# Side-chain recognition between a minibinder and a DUF2513 protein

The starting design is a 78-residue minibinder that lays two helices against a DUF2513 domain-containing protein from the Terrabacteria group, on a surface made mostly of strands and loops.

Target sequence, which may be a single domain of the protein: MELKHECVREVLLVIEKEHTLHGTLENAVFENNISEFSNEDIEYCLRLLNNAKYLTAEFTMDGYIVYGMTFEGHSLLDSIRNNTVWEETQDRVKRFGSISIPVLQQLASSISKKLLGLE

Starting binder sequence: MTPSEIALKEFTAAHKKVRKILRDTEAAIKDSLREKGGSEEAVDAVTLAFRHLRRASTQGFLAVEAKLMEEIAKEKAQ

A model of the two together, with the target as the first chain:
């Protein structure tokens, strides 16, 4: 399975929109809000984000339950949510092929700092 | 299919039904609370309770899945 960075961004945006402090999010919340990606793509993104500690979730053969984003997950989303930052990040990623989510976050953060005049 | 593969398929289908019951029950209780003038604090308490129920249910089902996967591996190695 290929990790699709746009799917990563869409999944985090859905969590931010739909999650409440005590709530949980199951399959339908993601599948109904993300039409551009297959259900397999969505689950793959969630599994990798959970393994990397950007969110907490549990996965069974019949589906998954997302409990919420971690601090690191909020930081990742903040770095990639802006459309201008995201477009430039994706343009740079094209030149390198596949990169990991931590590297994606570092790149987006660097671009964001530059656009804000902090560098 | 091996006997453990059949059991896993049936168990997975059963867990899907359990998840639906939990969703429908939570929604019904919260709707009833709001209709009868229950506070948002009471609604939040129901939300939290069902979060715990889902976690407990999922942990139990994960343990059974893991065991059946072990049995499947043994059956296929024979």
């Amino acid at each position: 399975m290929e990790l699709k960075h746009e799917c990563v961004r869409e999944v985090l945006l859905v969590i931010e929109k739909e999650h409440t402090l005590h709530g949980t999010l199951e399959n339908a919340v993601f599948e109904n809000n993300i039409s551009e990606f297959s259900n397999e793509d969505i689950e793959y993104c969630l599994r990798l984000l959970n393994n990397a500690k950007y969110l907490t979730a549990e996965f069974t053969m019949d589906g998954y339950i997302v409990y919420g984003m971690t601090f690191e997950g909020h930081s990742l989303l903040d770095s990639i949510r802006n459309n201008t930052v995201w477009e430039e990040t994706q343009d740079r990623v094209k030149r390198f092929g596949s990169i990991s989510i931590p590297v994606l976050q570092q790149l987006a953060s660097s671009i964001s700092k530059k656009l804000l005049g902090l560098e | 299919m091996t006997p453990s593969e059949i059991a896993l398929k049936e168990f997975t289908a059963a867990h899907k039904k359990v998840r639906k019951i939990l969703r429908d029950t939570e929604a019904a209780i919260k709707d009833s609370l709001r209709e009868k003038g229950g506070s948002e604090e009471a609604v939040d308490a129901v939300t939290l309770a069902f979060r715990h129920l889902r976690r407990a249910s999922t942990q139990g089902f994960l343990a059974v899945e893991a065991k059946l996967m072990e049995e499947i591996a043994k059956e296929k190695a024979q």

Helix 1 of the binder runs past the target loop bearing M61 and D62 and reaches the target's E26 and N27. Helix 2 stretches from target residues H22 and T24, across the strand residues Y67, I65, E58 and T60, to M61. Every structure and outcome described here is computed, and none comes from an experiment. Each variant makes one change to the running best, initially the starting design, and is judged against it.

## K16E

Binder K16, in helix 1, hydrogen-bonds through its backbone to target D62. Changing it to glutamate is predicted to be severely damaging. The variant has no reliable placement on the target. Glutamate could make the same backbone bond, so the likelier cause is repulsion between its side chain and the acidic D62.

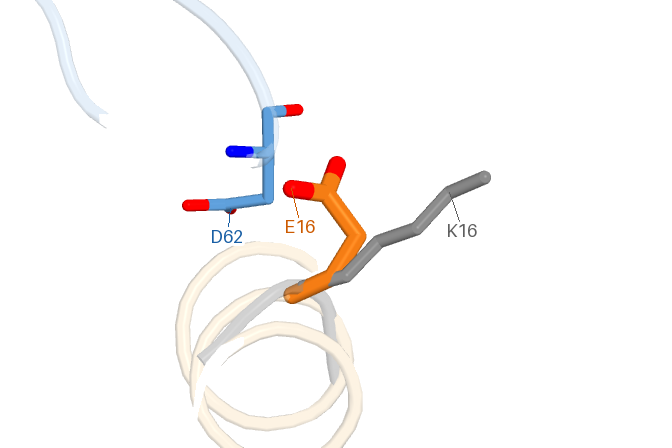
K16E laid onto the earlier design's pose, with the old side chain in gray, the new one in orange and target D62 in blue. In every panel, a dashed line is a polar contact in that particular model; the text counts only contacts that most of the models share.

## R54K

In helix 2, binder R54 forms a salt bridge with target E26 and rests against target I65. With lysine here, the modelled interface improves, and R54K joins the running best. K54 gives up the salt bridge but keeps I65, and it both packs against and hydrogen-bonds to target T24. Elsewhere, binder E65 loses its contact with target T60 and its closeness to the like-charged D62. The shorter, slimmer cation may simply fit better beside T24.

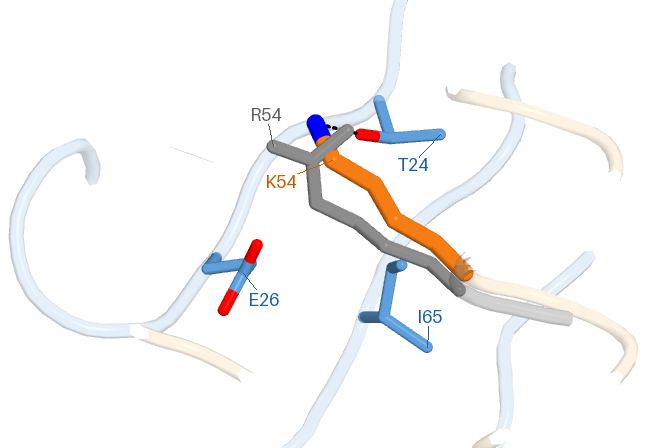
R54K with target residues T24, E26 and I65.

## M69Q

Glutamine replaces binder M69, a helix 2 residue lying against target M61. The change is predicted to be tolerated, without any gain, so methionine stays. Q69 only grazes M61, which suggests that this peripheral contact contributes little.

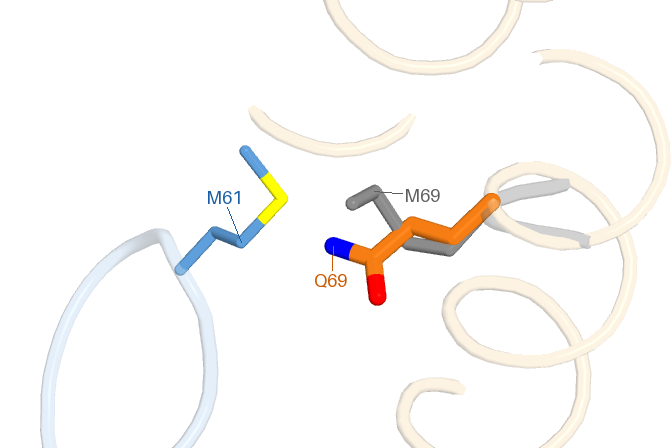
M69Q beside target M61.

## T12H

Binder T12 sits against M61 and D62 of the target loop. A histidine in its place is expected to hurt, and it is not kept. H12 retains both contacts and adds a hydrogen bond to D62, but binder K16 loses its backbone bond to that aspartate and binder R19 loses its salt bridge to it. Binder L62 also parts from target E58. The larger ring appears to gain its own bond at the expense of more useful ones.

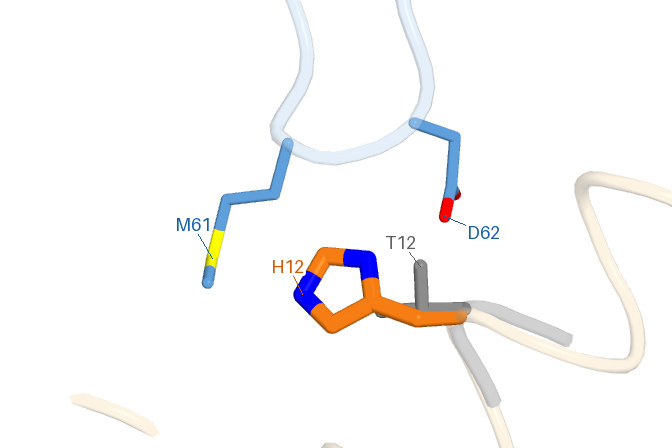
T12H with target M61 and D62.

## R19L

This variant puts leucine at binder R19. The arginine forms salt bridges with target E26 and D62, hydrogen-bonds to N27 and to the backbone of D62 and Y64, and lies against G63. The variant is predicted to bind far more weakly and is set aside. No dependable bound arrangement emerges, probably because a short hydrocarbon can replace neither the charge nor the hydrogen-bond donors of a guanidinium group.

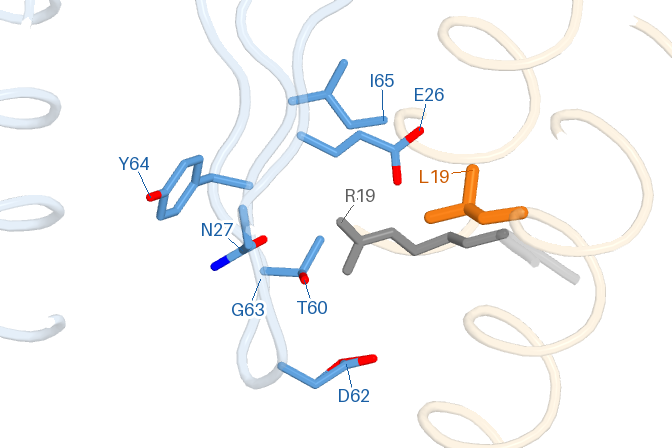
R19L among target residues including E26, N27, D62, G63 and Y64.

## S32E

Binder S32, in helix 1, makes no lasting contact with the target. Exchanging it for glutamate leaves the prediction essentially unchanged, and the running best keeps serine. E32 does not engage the target either, so the added charge is presumably too remote to matter.

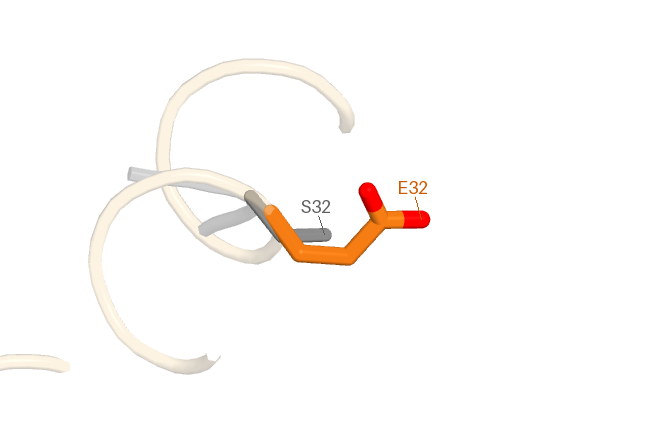
S32E, with no target residue near enough to be drawn.

## K54L

The lysine now at binder position 54 hydrogen-bonds to target T24 and packs against T24 and I65. When it becomes leucine, the modelled interface deteriorates sharply, so lysine remains. The binder can no longer be placed with any certainty. Leucine might seem a natural partner for I65, but arginine and lysine each make a polar contact here as well, and the site seems to need a long side chain with a charged or hydrogen-bonding tip.

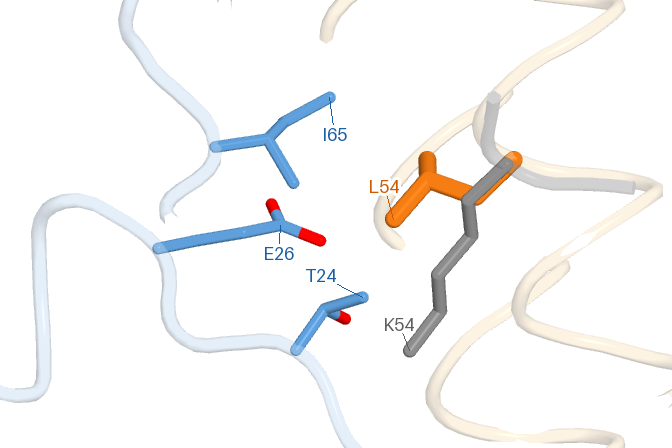
K54L with target T24, E26 and I65.

## E65L

Binder E65 lies against target M61 and hydrogen-bonds to its backbone. Leucine at this position is expected to hurt greatly and is not adopted. The variant finds no well-defined position on the target. Leucine could in principle pack against methionine, but its side chain cannot accept a hydrogen bond, and that bond may be what holds this end of helix 2 to the loop.

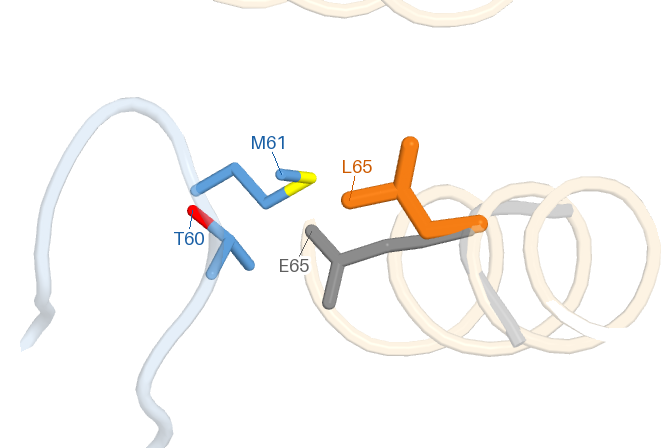
E65L laid onto the earlier design's pose, with target T60 and M61.

## F61Y

Binder F61 rests on target T60, and tyrosine adds a hydroxyl to its ring. The change is predicted to be highly damaging and is dropped. Y61 still meets T60, but helix 1 loosens: binder T12 leaves target M61, and binder H15 and K16 lose their hydrogen bonds to target D62. A longer, more polar ring may disturb the way the target loop sits against the two helices.

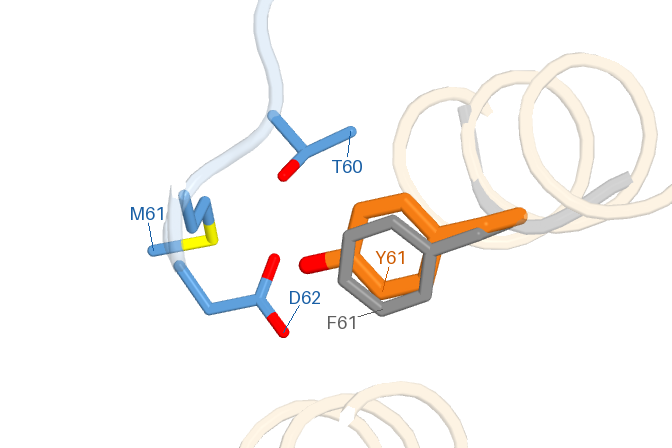
Binder change F61Y with target T60, M61 and D62.

## R55W

Tryptophan takes the place of binder R55, which leans on target Y67. This variant is predicted to bind more weakly, so arginine is retained. W55 also packs against Y67, and the contacts do not explain the decline.

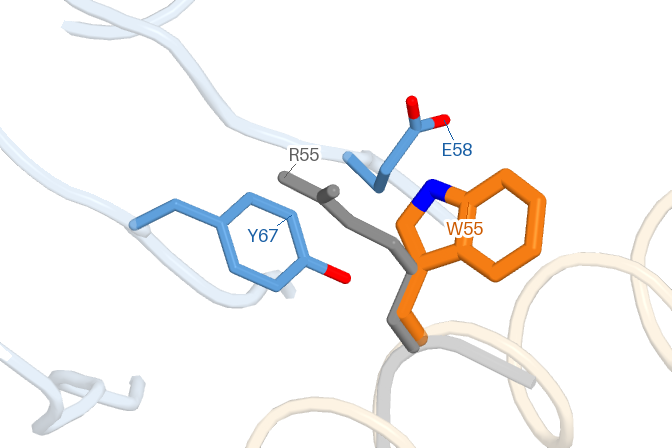
R55W with target E58 and Y67.

## F61H

Here binder F61, in contact with target T60, becomes histidine. The modelled interface deteriorates, and the running best stands. H61 keeps the T60 contact and binder E65 gains one. However, binder H15 loses its hydrogen bond to target D62, and binder R19 loses those to target N27 and the D62 backbone. As with tyrosine, a polar ring on helix 2 seems to unsettle the bonds made by helix 1.

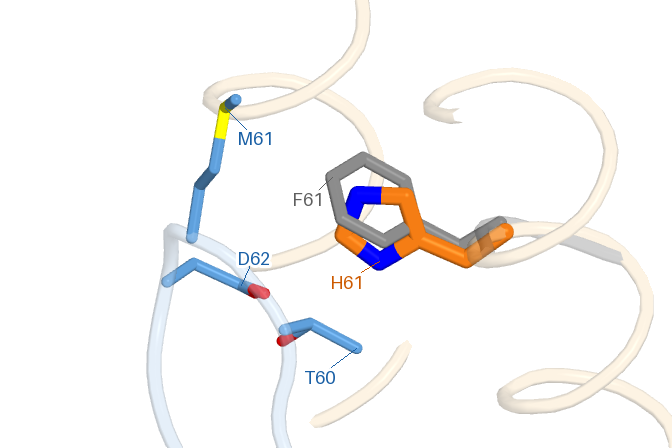
Binder change F61H beside target T60, M61 and D62.

## F61A

Alanine removes the ring with which binder F61 meets target T60. The variant is predicted to bind far more tightly, and the running best becomes R54K/F61A. A61 hardly reaches T60, yet binder H15, K16 and R19 all gain packing against target D62. A plausible reading is that a ring at this position crowds the target loop, whereas a methyl group lets it settle against helix 1. A side chain can touch the target and still stand in the way of a better fit.

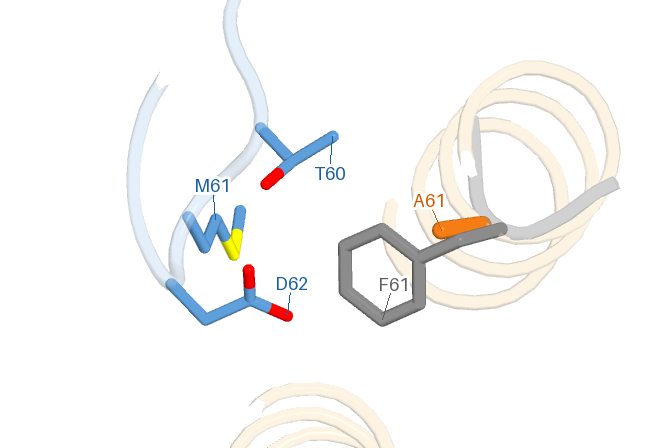
Binder change F61A with target T60, M61 and D62.

## R19W

Binder R19 now packs against target D62 as well as G63, while keeping its polar links to E26, N27, D62 and Y64. Substituting tryptophan is predicted to be very damaging, and arginine stays. W19 makes none of those contacts and merely brushes target I65. Binder K54 picks up a salt bridge with target E26, while binder M69 loses target M61. The rigid, uncharged indole probably cannot serve the polar groups that surround the arginine.

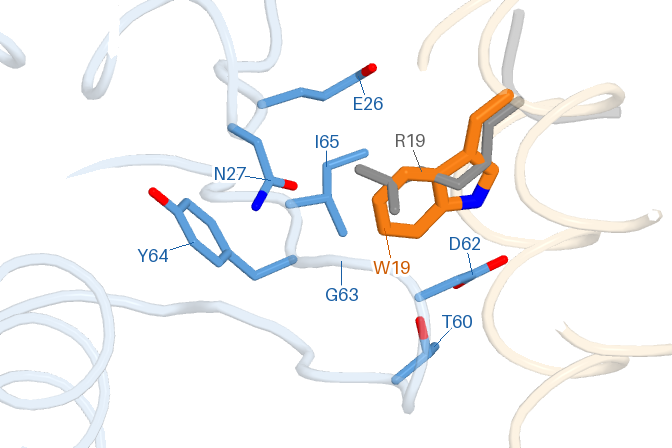
R19W among target residues including E26, N27, D62, Y64 and I65.

## Q59R

Binder Q59 hydrogen-bonds to E58 on a target strand. Arginine here is predicted to be tolerated but no better, and it is not carried forward. R59 forms a salt bridge with E58, and binder T58 gains contact with target I65. The cost of desolvating and ordering the arginine may offset what the ion pair offers.

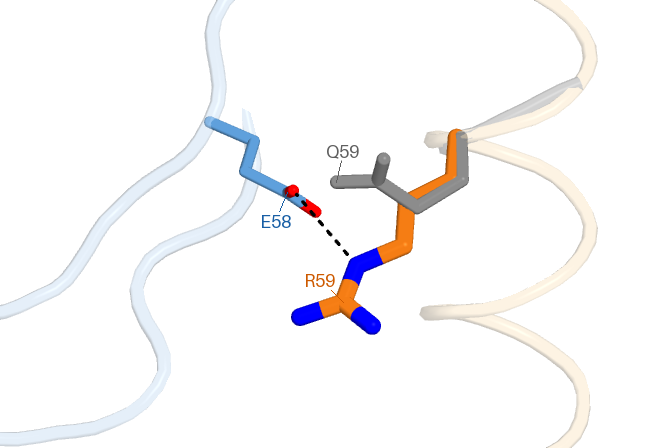
Q59R beside target E58.

## Q59Y

The same binder glutamine, with its hydrogen bond to target E58, is changed to tyrosine. This is expected to hurt, so Q59 remains. Y59 lies against E58 without bonding to it, and binder M69 loses its contact with target M61. The carboxylate appears to be better served by a flexible donor, such as glutamine or arginine, than by an aromatic ring.

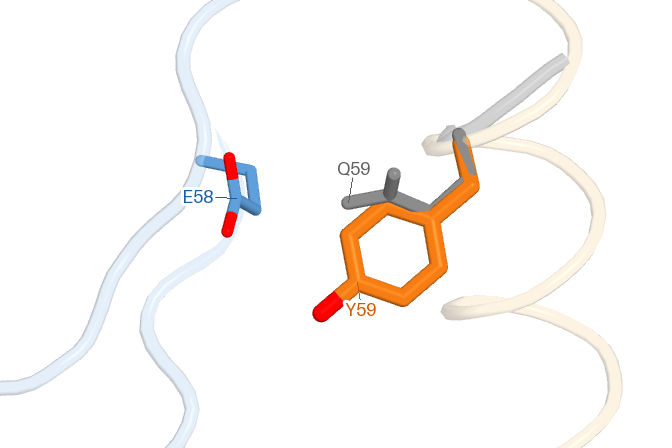
Q59Y beside target E58.

## E70K

Lysine reverses the charge of binder E70, a helix 2 residue with no persistent target contact. Predicted binding is about the same, and the change is not kept. K70 also stays clear of the target, which likely explains why its charge makes so little difference.

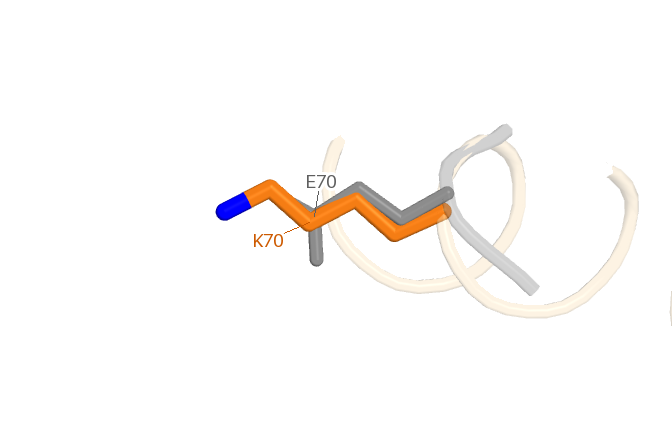
E70K, with no target residue close enough to show.

## R19L in the R54K/F61A background

Leucine again replaces binder R19, this time with A61 present. The arginine contacts target E26, N27, D62, G63 and Y64. The modelled interface deteriorates severely, and the change is rejected. L19 makes only glancing contact with E26, and binder H15 loses its packing against D62. The closer fit around the loop apparently cannot make up for the arginine's polar network.

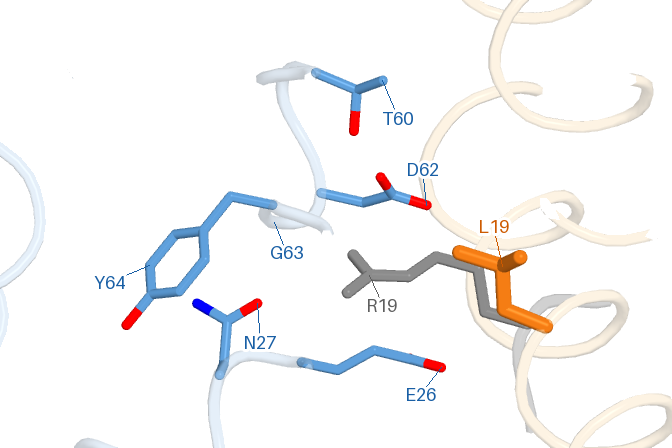
R19L with target E26, N27, T60, D62, G63 and Y64.

## The final design

The best design overall is R54K/F61A. It is predicted to bind far more tightly than the starting design, with a well-defined modelled interface.

Final binder sequence: MTPSEIALKEFTAAHKKVRKILRDTEAAIKDSLREKGGSEEAVDAVTLAFRHLKRASTQGALAVEAKLMEEIAKEKAQ

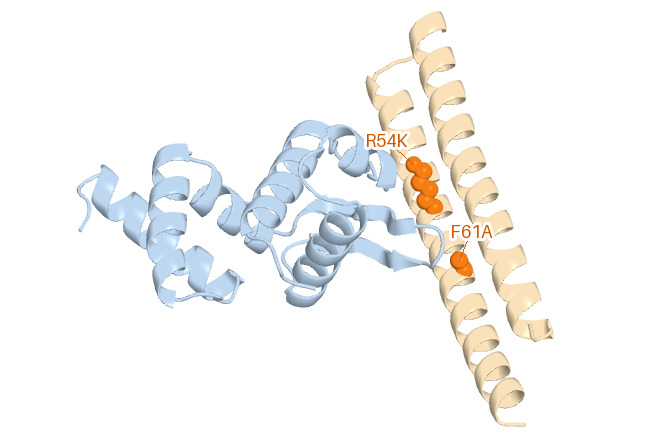
The whole final complex, with the target in pale blue, the binder in pale orange and the side chains changed by R54K/F61A as orange spheres.

## What this target wants from a binder

The predictions favor a binder that holds the target's M61 and D62 loop closely. Arginine at binder position 19 is central, joining target E26 and D62 while bonding to N27 and the nearby backbone, and neither leucine nor tryptophan substitutes for it. Around it on helix 1, H15 hydrogen-bonds to target D62, compact threonine is preferred to histidine at position 12, and lysine is strongly preferred to glutamate at position 16.

On helix 2, the predictions favor a small side chain, alanine, at position 61, and lysine at position 54, where it reaches target T24 and I65. They also favor glutamate at position 65, which bonds to the backbone of target M61, even though in the final design it lies near the like charge of D62. Position 59 suits a flexible hydrogen-bond donor facing target E58, and arginine does better than tryptophan at position 55. Binder positions 32, 69 and 70 are indifferent to the changes tried.

The predictions argue against an acidic residue at binder position 16, leucine in place of the polar side chains at 19, 54 and 65, and the rings tried at 12, 19, 55, 59 and 61. They also suggest judging each change by its effect on neighbouring contacts, above all those that helix 1 makes with target D62.